The target is the endoribonuclease YoeB from Lactobacillales.

Target sequence: MSDEWVVRVHKEVKKKHIPLLEKVNLLTDYDEVIEILKRNPFTRVRNFEKLNPKHKEIFSMRINSKHRVVYTVDKKSKIVKVWAAWSHYENNVPR

Starting minibinder sequence: SNQLRQDFLNLKAEADETRRRTEEEIARGAEDRALLERLGERLSIIRAYALILLHDIEQGAPVEGPEEVKKIHRDIMREADEASAKVRAALAQ

This is the structural model for those sequences.
Amino acid sequence: MSDEWVVRVHKEVKKKHIPLLEKVNLLTDYDEVIEILKRNPFTRVRNFEKLNPKHKEIFSMRINSKHRVVYTVDKKSKIVKVWAAWSHYENNVPR
Amino acid sequence: SNQLRQDFLNLKAEADETRRRTEEEIARGAEDRALLERLGERLSIIRAYALILLHDIEQGAPVEGPEEVKKIHRDIMREADEASAKVRAALAQ
């Protein structure tokens, strides 16, 4: 029970990226990534990749061929934070 | 001198170069759609990095020249958003 990770999602992902994923029917794939992150954010699936710069502990997993979840891992607190889930970002929207 | 400040400077340079490549491909008629897709992905990652770096400042990480660094952050966000919009428009044709 204590092996699970807490996943927190940045407000821009919640407000901007998730609605876009839903419109193109990718929310199920996004949810699968989130469940993987809760179990083990280092699982080598969905084109798992550690991104540069290496000292920042930044990773990605693909939702599909176009979009990926970009996340950070804090091993000490066992918190994963999701920072992006959509490519081809829209112009800056206030808020 | 400071790693966080250097990360911002490196990311700014990456954002500038990615924007330049985006504008160059669009000026050629946006014929290489696979390149535009990769540039759009790169811009999305650059934007996520900028948010991560800002979060480190907000969590109390010391940084030399904090007002300059915040300006660099805002420039990175603006450049990434503007270039991403150009990629999206070009791919929608």
């Amino acid at each position: 029970m204590s092996d699970e990770w807490v996943v927190r999602v940045h407000k821009e992902v919640k407000k901007k990226h998730i609605p876009l994923l839903e419109k193109v029917n990718l929310l199920t794939d996004y949810d699968e990534v989130i469940e993987i992150l809760k179990r083990n954010p280092f699982t080598r699936v969905r084109n798992f990749e550690k991104l540069n710069p290496k000292h920042k502990e930044i990773f990605s997993m693909r939702i599909n061929s176009k979009h990926r979840v970009v996340y950070t891992v804090d091993k000490k607190s066992k918190i994963v934070k999701v920072w992006a889930a959509w490519s081809h970002y829209e112009n800056n929207v206030p808020r | 001198s400071n790693q966080l400040r250097q990360d911002f400077l490196n990311l700014k340079a990456e954002a500038d170069e990615t924007r330049r490549r985006t504008e160059e491909e669009i000026a050629r008629g946006a014929e290489d759609r696979a390149l535009l897709e990769r540039l759009g992905e790169r811009l999305s990652i650059i934007r996520a990095y900028a948010l991560i770096l800002l979060h480190d400042i907000e969590q109390g990480a010391p940084v030399e020249g904090p007002e300059e660094v915040k300006k660099i952050h805002r420039d990175i966000m603006r450049e990434a958003d503007e270039a991403s919009a150009k990629v999206r428009a070009a791919l929608a044709q």

Nothing here is measured in an assay: every structure and every effect on binding is a model's prediction.

Is the interaction with the target likely to be reinforced by the binder edit H73Y? No, it is likely to be badly undermined. H73, on the binder's third helix, has no lasting contact with the target, yet with tyrosine there the binder cannot be placed reliably. The contacts do not explain this, and the starting design remains the current lead.

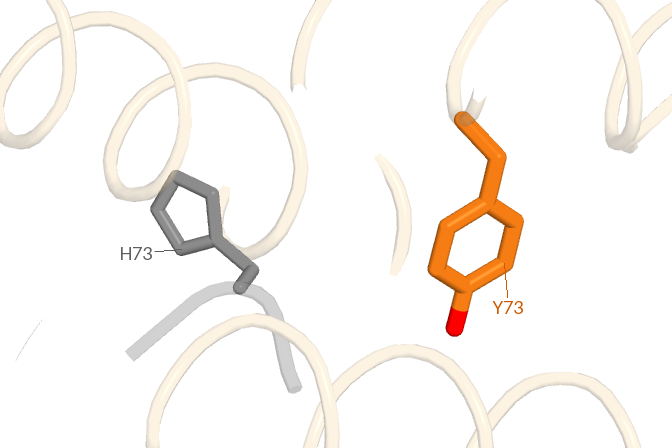
H73Y is laid onto the earlier design's pose, with the old side chain gray and the new one orange; target residues, blue in other close-ups, are too distant to appear. Each close-up shows one of several predicted models, with close polar atoms joined by dashes; some don't hold up in repeat predictions, and the text doesn't count them.

How should the H55V variant rank against the current lead? Above it, in predicted binding. On the binder's second helix, histidine and valine both rest against target W83, and the small hydrophobic valine may suit that ring better. Binder I45 also picks up target L51 and binder L51 reaches target H10, while binder A48 leaves target V70. This variant becomes the current lead.

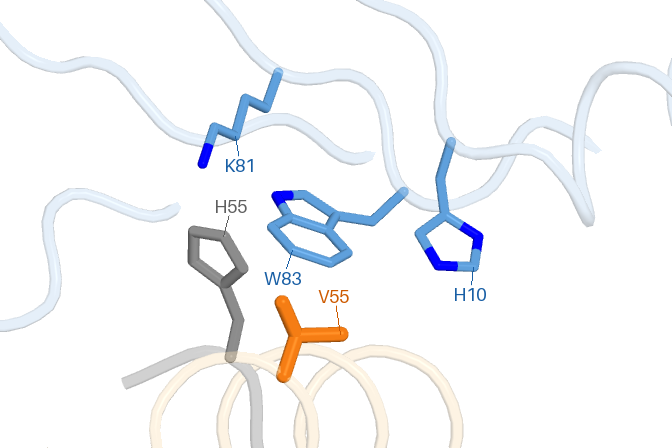
H55V is shown with target H10, K81 and W83.

What about E41D: good idea or bad idea for binding? Bad idea here, as predicted binding drops sharply. Binder E41, on the second helix, forms salt bridges with target R62 and R68. Aspartate keeps the charge on a shorter side chain, but no dependable bound arrangement emerges, so there are no new contacts to explain the loss. The edit is dropped.

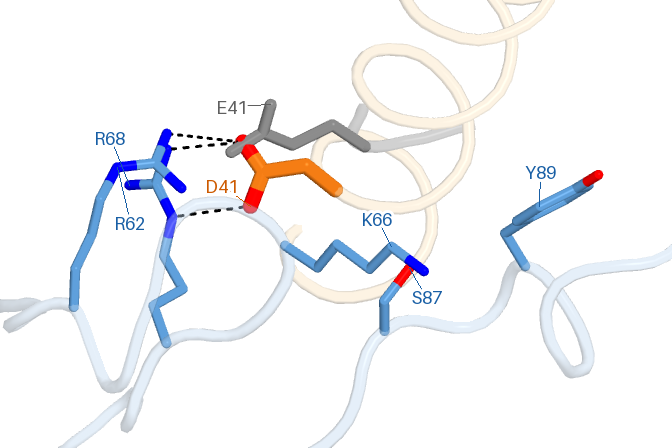
E41D is shown with target R62, K66, R68, S87 and Y89.

Up, down or flat: where does R47Y send predicted binding? Far down. Binder R47, also on the second helix, pairs with target E12 and lies against target H88, although it sits near the like charge of target K16. With tyrosine, the binder's placement becomes uncertain. Perhaps a rigid ring fits poorly where a flexible chain lay, and arginine stays.

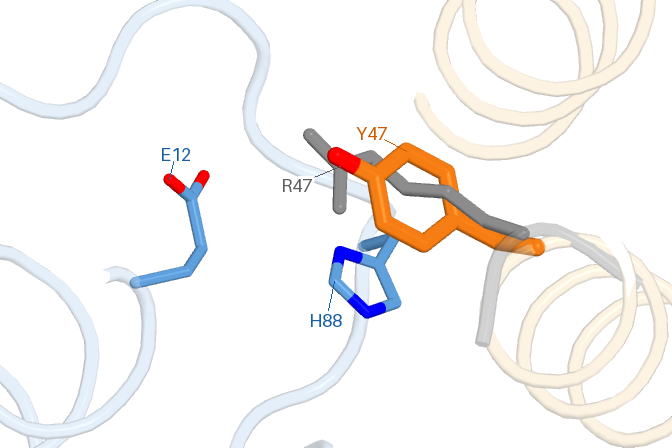
R47Y is shown beside target E12 and H88.

Is a smaller ring, from R47H, likely to reinforce the interaction? No, it probably weakens it greatly. Histidine only grazes target E12 and H88, and the salt bridge is gone. Binder E37 gains target Y89 and binder A48 regains target V70, but binder S84 loses target Y89. Again a ring seems ill suited to this spot, and the current lead stands.

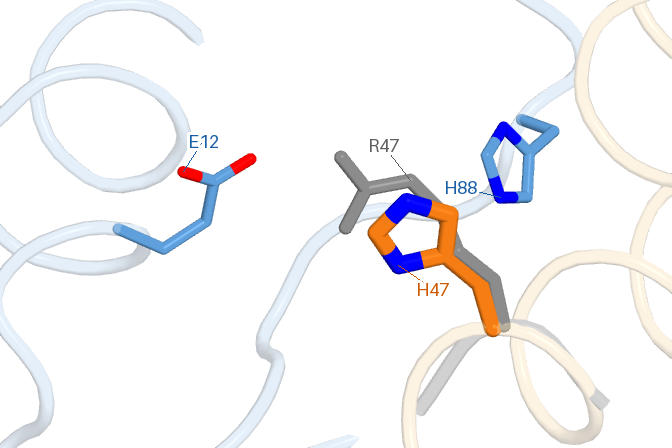
R47H is shown beside target E12 and H88.

Where should the I52M variant rank against the current lead? Far below it, by prediction. Binder I52, on the second helix, nestles among target I58, T72 and W83, whereas methionine yields no trustworthy complex. This largely nonpolar patch may prefer a compact, branched side chain to a longer, flexible one, so isoleucine is kept.

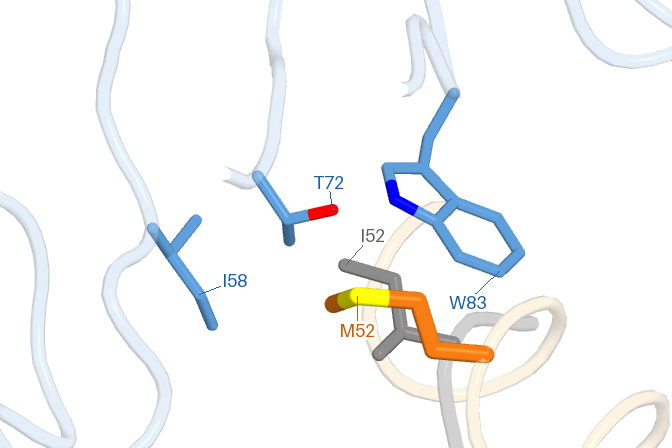
I52M is shown with target I58, T72 and W83.

Is L91F a good idea or a bad one? A bad one, with a steep fall in expected binding. Binder L91, near the end of the third helix, leans on target Y89. Phenylalanine could in principle stack with that tyrosine, but the modelled binder finds no settled position. The ring may be too bulky, and leucine remains.

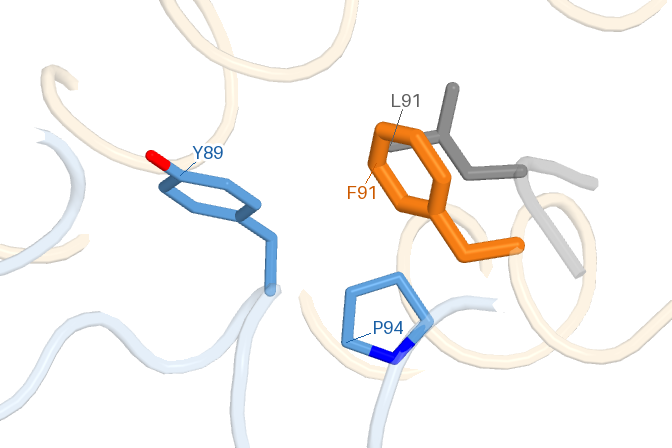
L91F is shown with target Y89 and P94.

Does D81R move binding up, down or not at all? Down, and a long way, in the prediction. Binder D81, on the third helix, merely brushes target H88, yet reversing its charge leaves the binding mode unresolved. So faint a contact does not account for so large a loss. The edit is discarded.

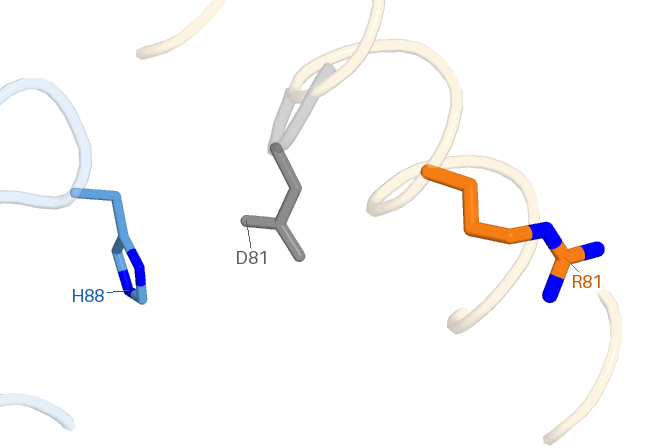
D81R is laid onto the earlier design's pose, beside target H88.

Is Y49I likely to strengthen the hold on the target? Yes, it likely does. Binder Y49, on the second helix, touches target P53, K56 and I58, while isoleucine keeps only I58. Elsewhere, binder D7, S44 and A48 gain target P53, S87 and V70 respectively, and binder R47 is no longer close to target K16. Binder Q3 loses its hydrogen bond to target H55, and binder I45 loses target L51. The smaller side chain may let the helices seat more comfortably. This variant, carrying H55V and Y49I, becomes the current lead.

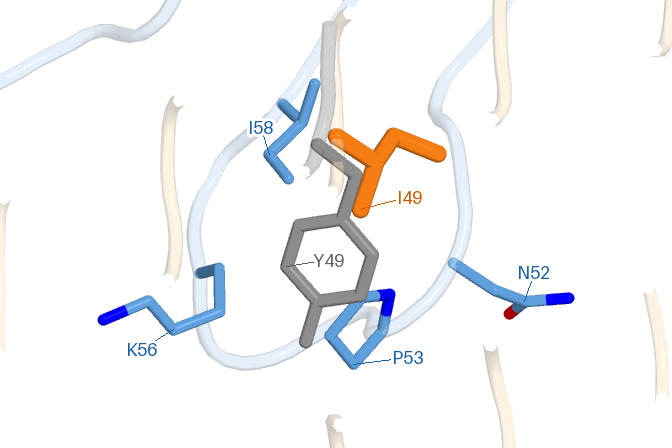
Y49I is shown with target N52, P53, K56 and I58.

How should the R47T variant rank against the current lead? About level, in computed binding. Threonine gives up the salt bridge to target E12 and only skims target H88, while binder R42 comes near the like charge of target R68. The salt bridge thus appears dispensable in this design, but with nothing gained, arginine stays.

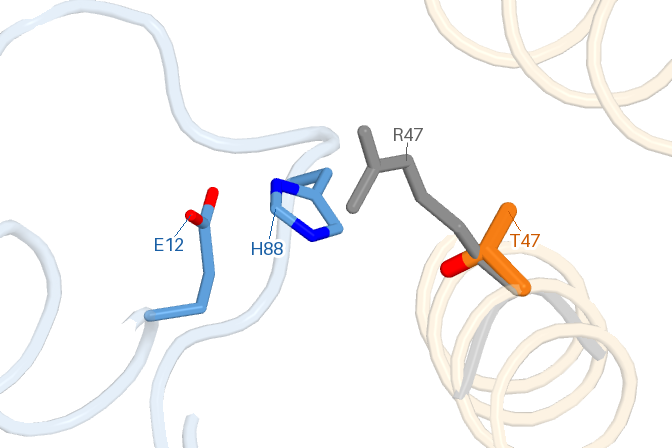
R47T is shown beside target E12 and H88.

And I52L: good idea or bad? Neither, really, as predicted binding holds steady. Leucine keeps the contacts with target I58 and W83 and loses the one with target T72. A branched hydrophobic side chain of the same size seems to be enough. The current lead is unchanged.

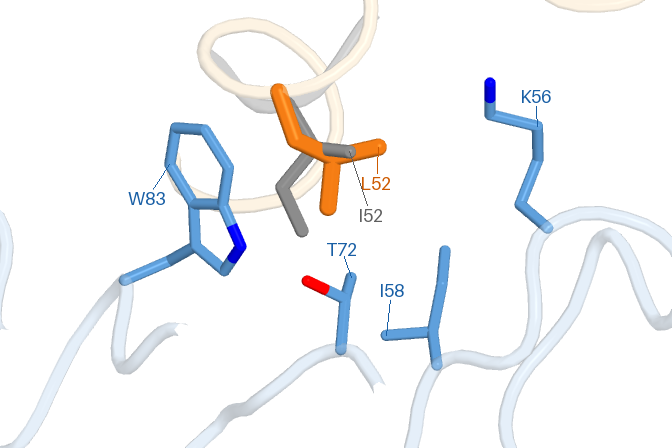
I52L is shown with target K56, I58, T72 and W83.

Up, down or flat: what does A48F do to modelled binding? It goes down. Binder A48, on the second helix, sits against target V70, whereas phenylalanine reaches target H17 and A84. Binder E41 adds packing against target R68, and binder I45 and I49 meet target L51. However, binder S44 loses target S87, binder R47 its bridge to target E12, and binder L51 its contact with target W83. The ring probably shifts the helix, and alanine is retained.

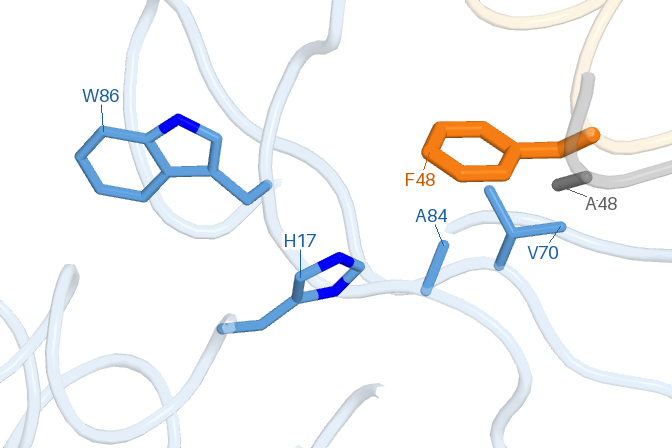
A48F is shown with target H17, V70, A84 and W86.

Is E41D likely to reinforce the interaction now that the binder carries Y49I? Yes, it is likely reinforced. Aspartate bridges to target R62 and R68 just as glutamate does, and binder S84 gains contact with target H88. Only Y49I separates this variant from the earlier E41D variant, so the effect depends on context, perhaps because a reseated helix suits the shorter acid. The edit joins the current lead.

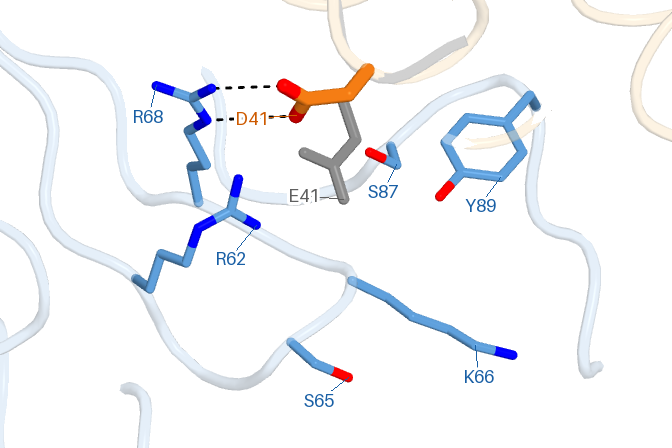
E41D is shown with target R62, S65, K66, R68, S87 and Y89.

Where does the R47M variant rank beside the current lead? Roughly level, by prediction. Methionine still lies against target H88 but cannot form the salt bridge with target E12. As with threonine, the charge seems to matter little, and the edit is not carried forward.

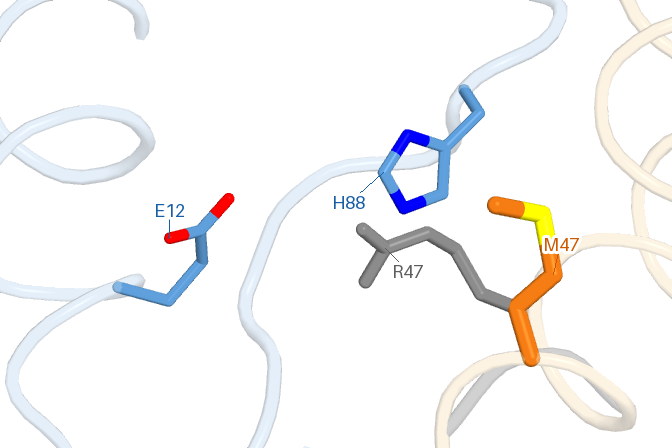
R47M is shown beside target E12 and H88.

Good idea or bad idea for binding: I52W? Bad idea, with a large predicted drop. Tryptophan keeps target I58, T72 and W83, adds target K56 and hydrogen bonds to T72, while binder L51 loses target H10. The added contacts do not pay off, possibly because the large ring crowds a site suited to a compact side chain. Isoleucine stays.

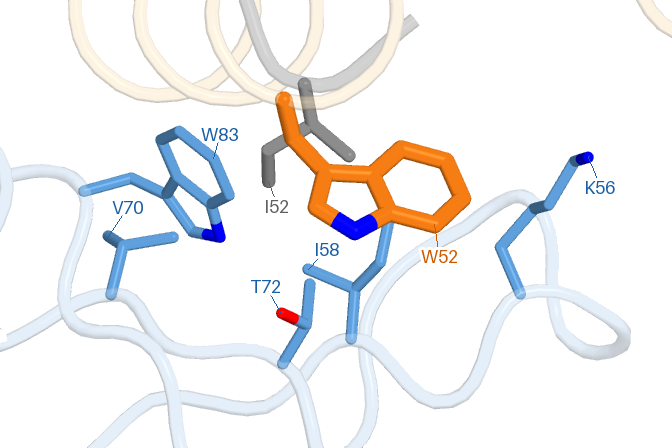
I52W is shown with target K56, I58, V70, T72 and W83.

Does D41W send expected binding up, send it down or leave it flat? Down. Tryptophan trades the salt bridges with target R62 and R68 for packing against target R68 and Y89, and binder I45 loses its own contact with that R68. Aromatic surface apparently cannot replace a negative charge beside these arginines, so aspartate is kept.

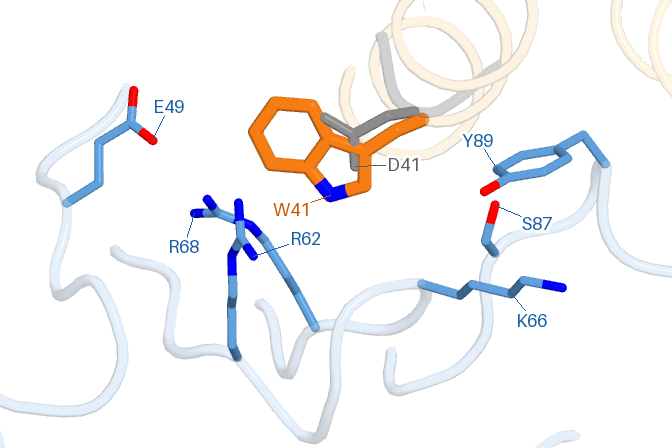
D41W is shown with nearby target residues, including R62, R68 and Y89.

The best design overall carries H55V, Y49I and E41D. It is predicted to bind far better than the starting design, and its interface is modelled with confidence.

Final sequence: SNQLRQDFLNLKAEADETRRRTEEEIARGAEDRALLERLGDRLSIIRAIALILLVDIEQGAPVEGPEEVKKIHRDIMREADEASAKVRAALAQ

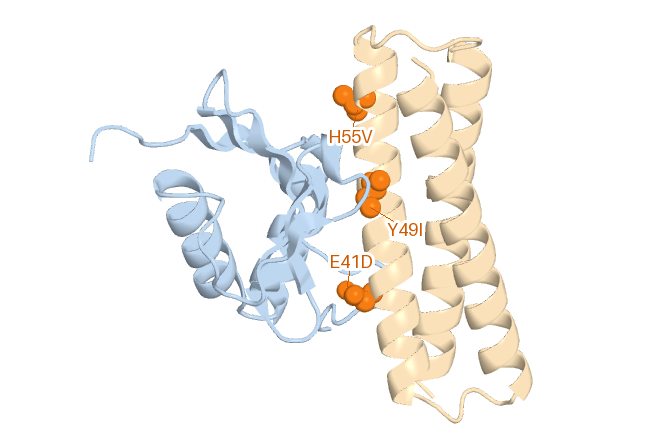
The whole final complex is shown with the target pale blue, the binder pale orange and the side chains changed by E41D, Y49I and H55V as orange spheres.

So what does this target want from a binder? The predictions favor a second helix that lays compact hydrophobic side chains across the target's strands: alanine at 48 against target V70, isoleucine at 49 against target I58, isoleucine or leucine at 52 against target I58 and W83, and leucine at 51 and valine at 55 against target W83. They also favor an acid at binder position 41 facing target R62 and R68, with aspartate preferred only once I49 is present.

Around this core in the model, binder D56 pairs with target K56, binder D7 hydrogen bonds to target H55, and binder S84, V87, R88 and L91 cover the target loop around H88 and Y89. Binder position 47 tolerates threonine or methionine in place of arginine, at least alongside I49.

The predictions argue against bulky rings at binder positions 41, 48, 52 and 91, methionine at 52, and tyrosine or histidine at 47, though those two are tried only before Y49I. They also disfavor H73Y and D81R, a reminder that a position with little or no target contact is not necessarily free to change.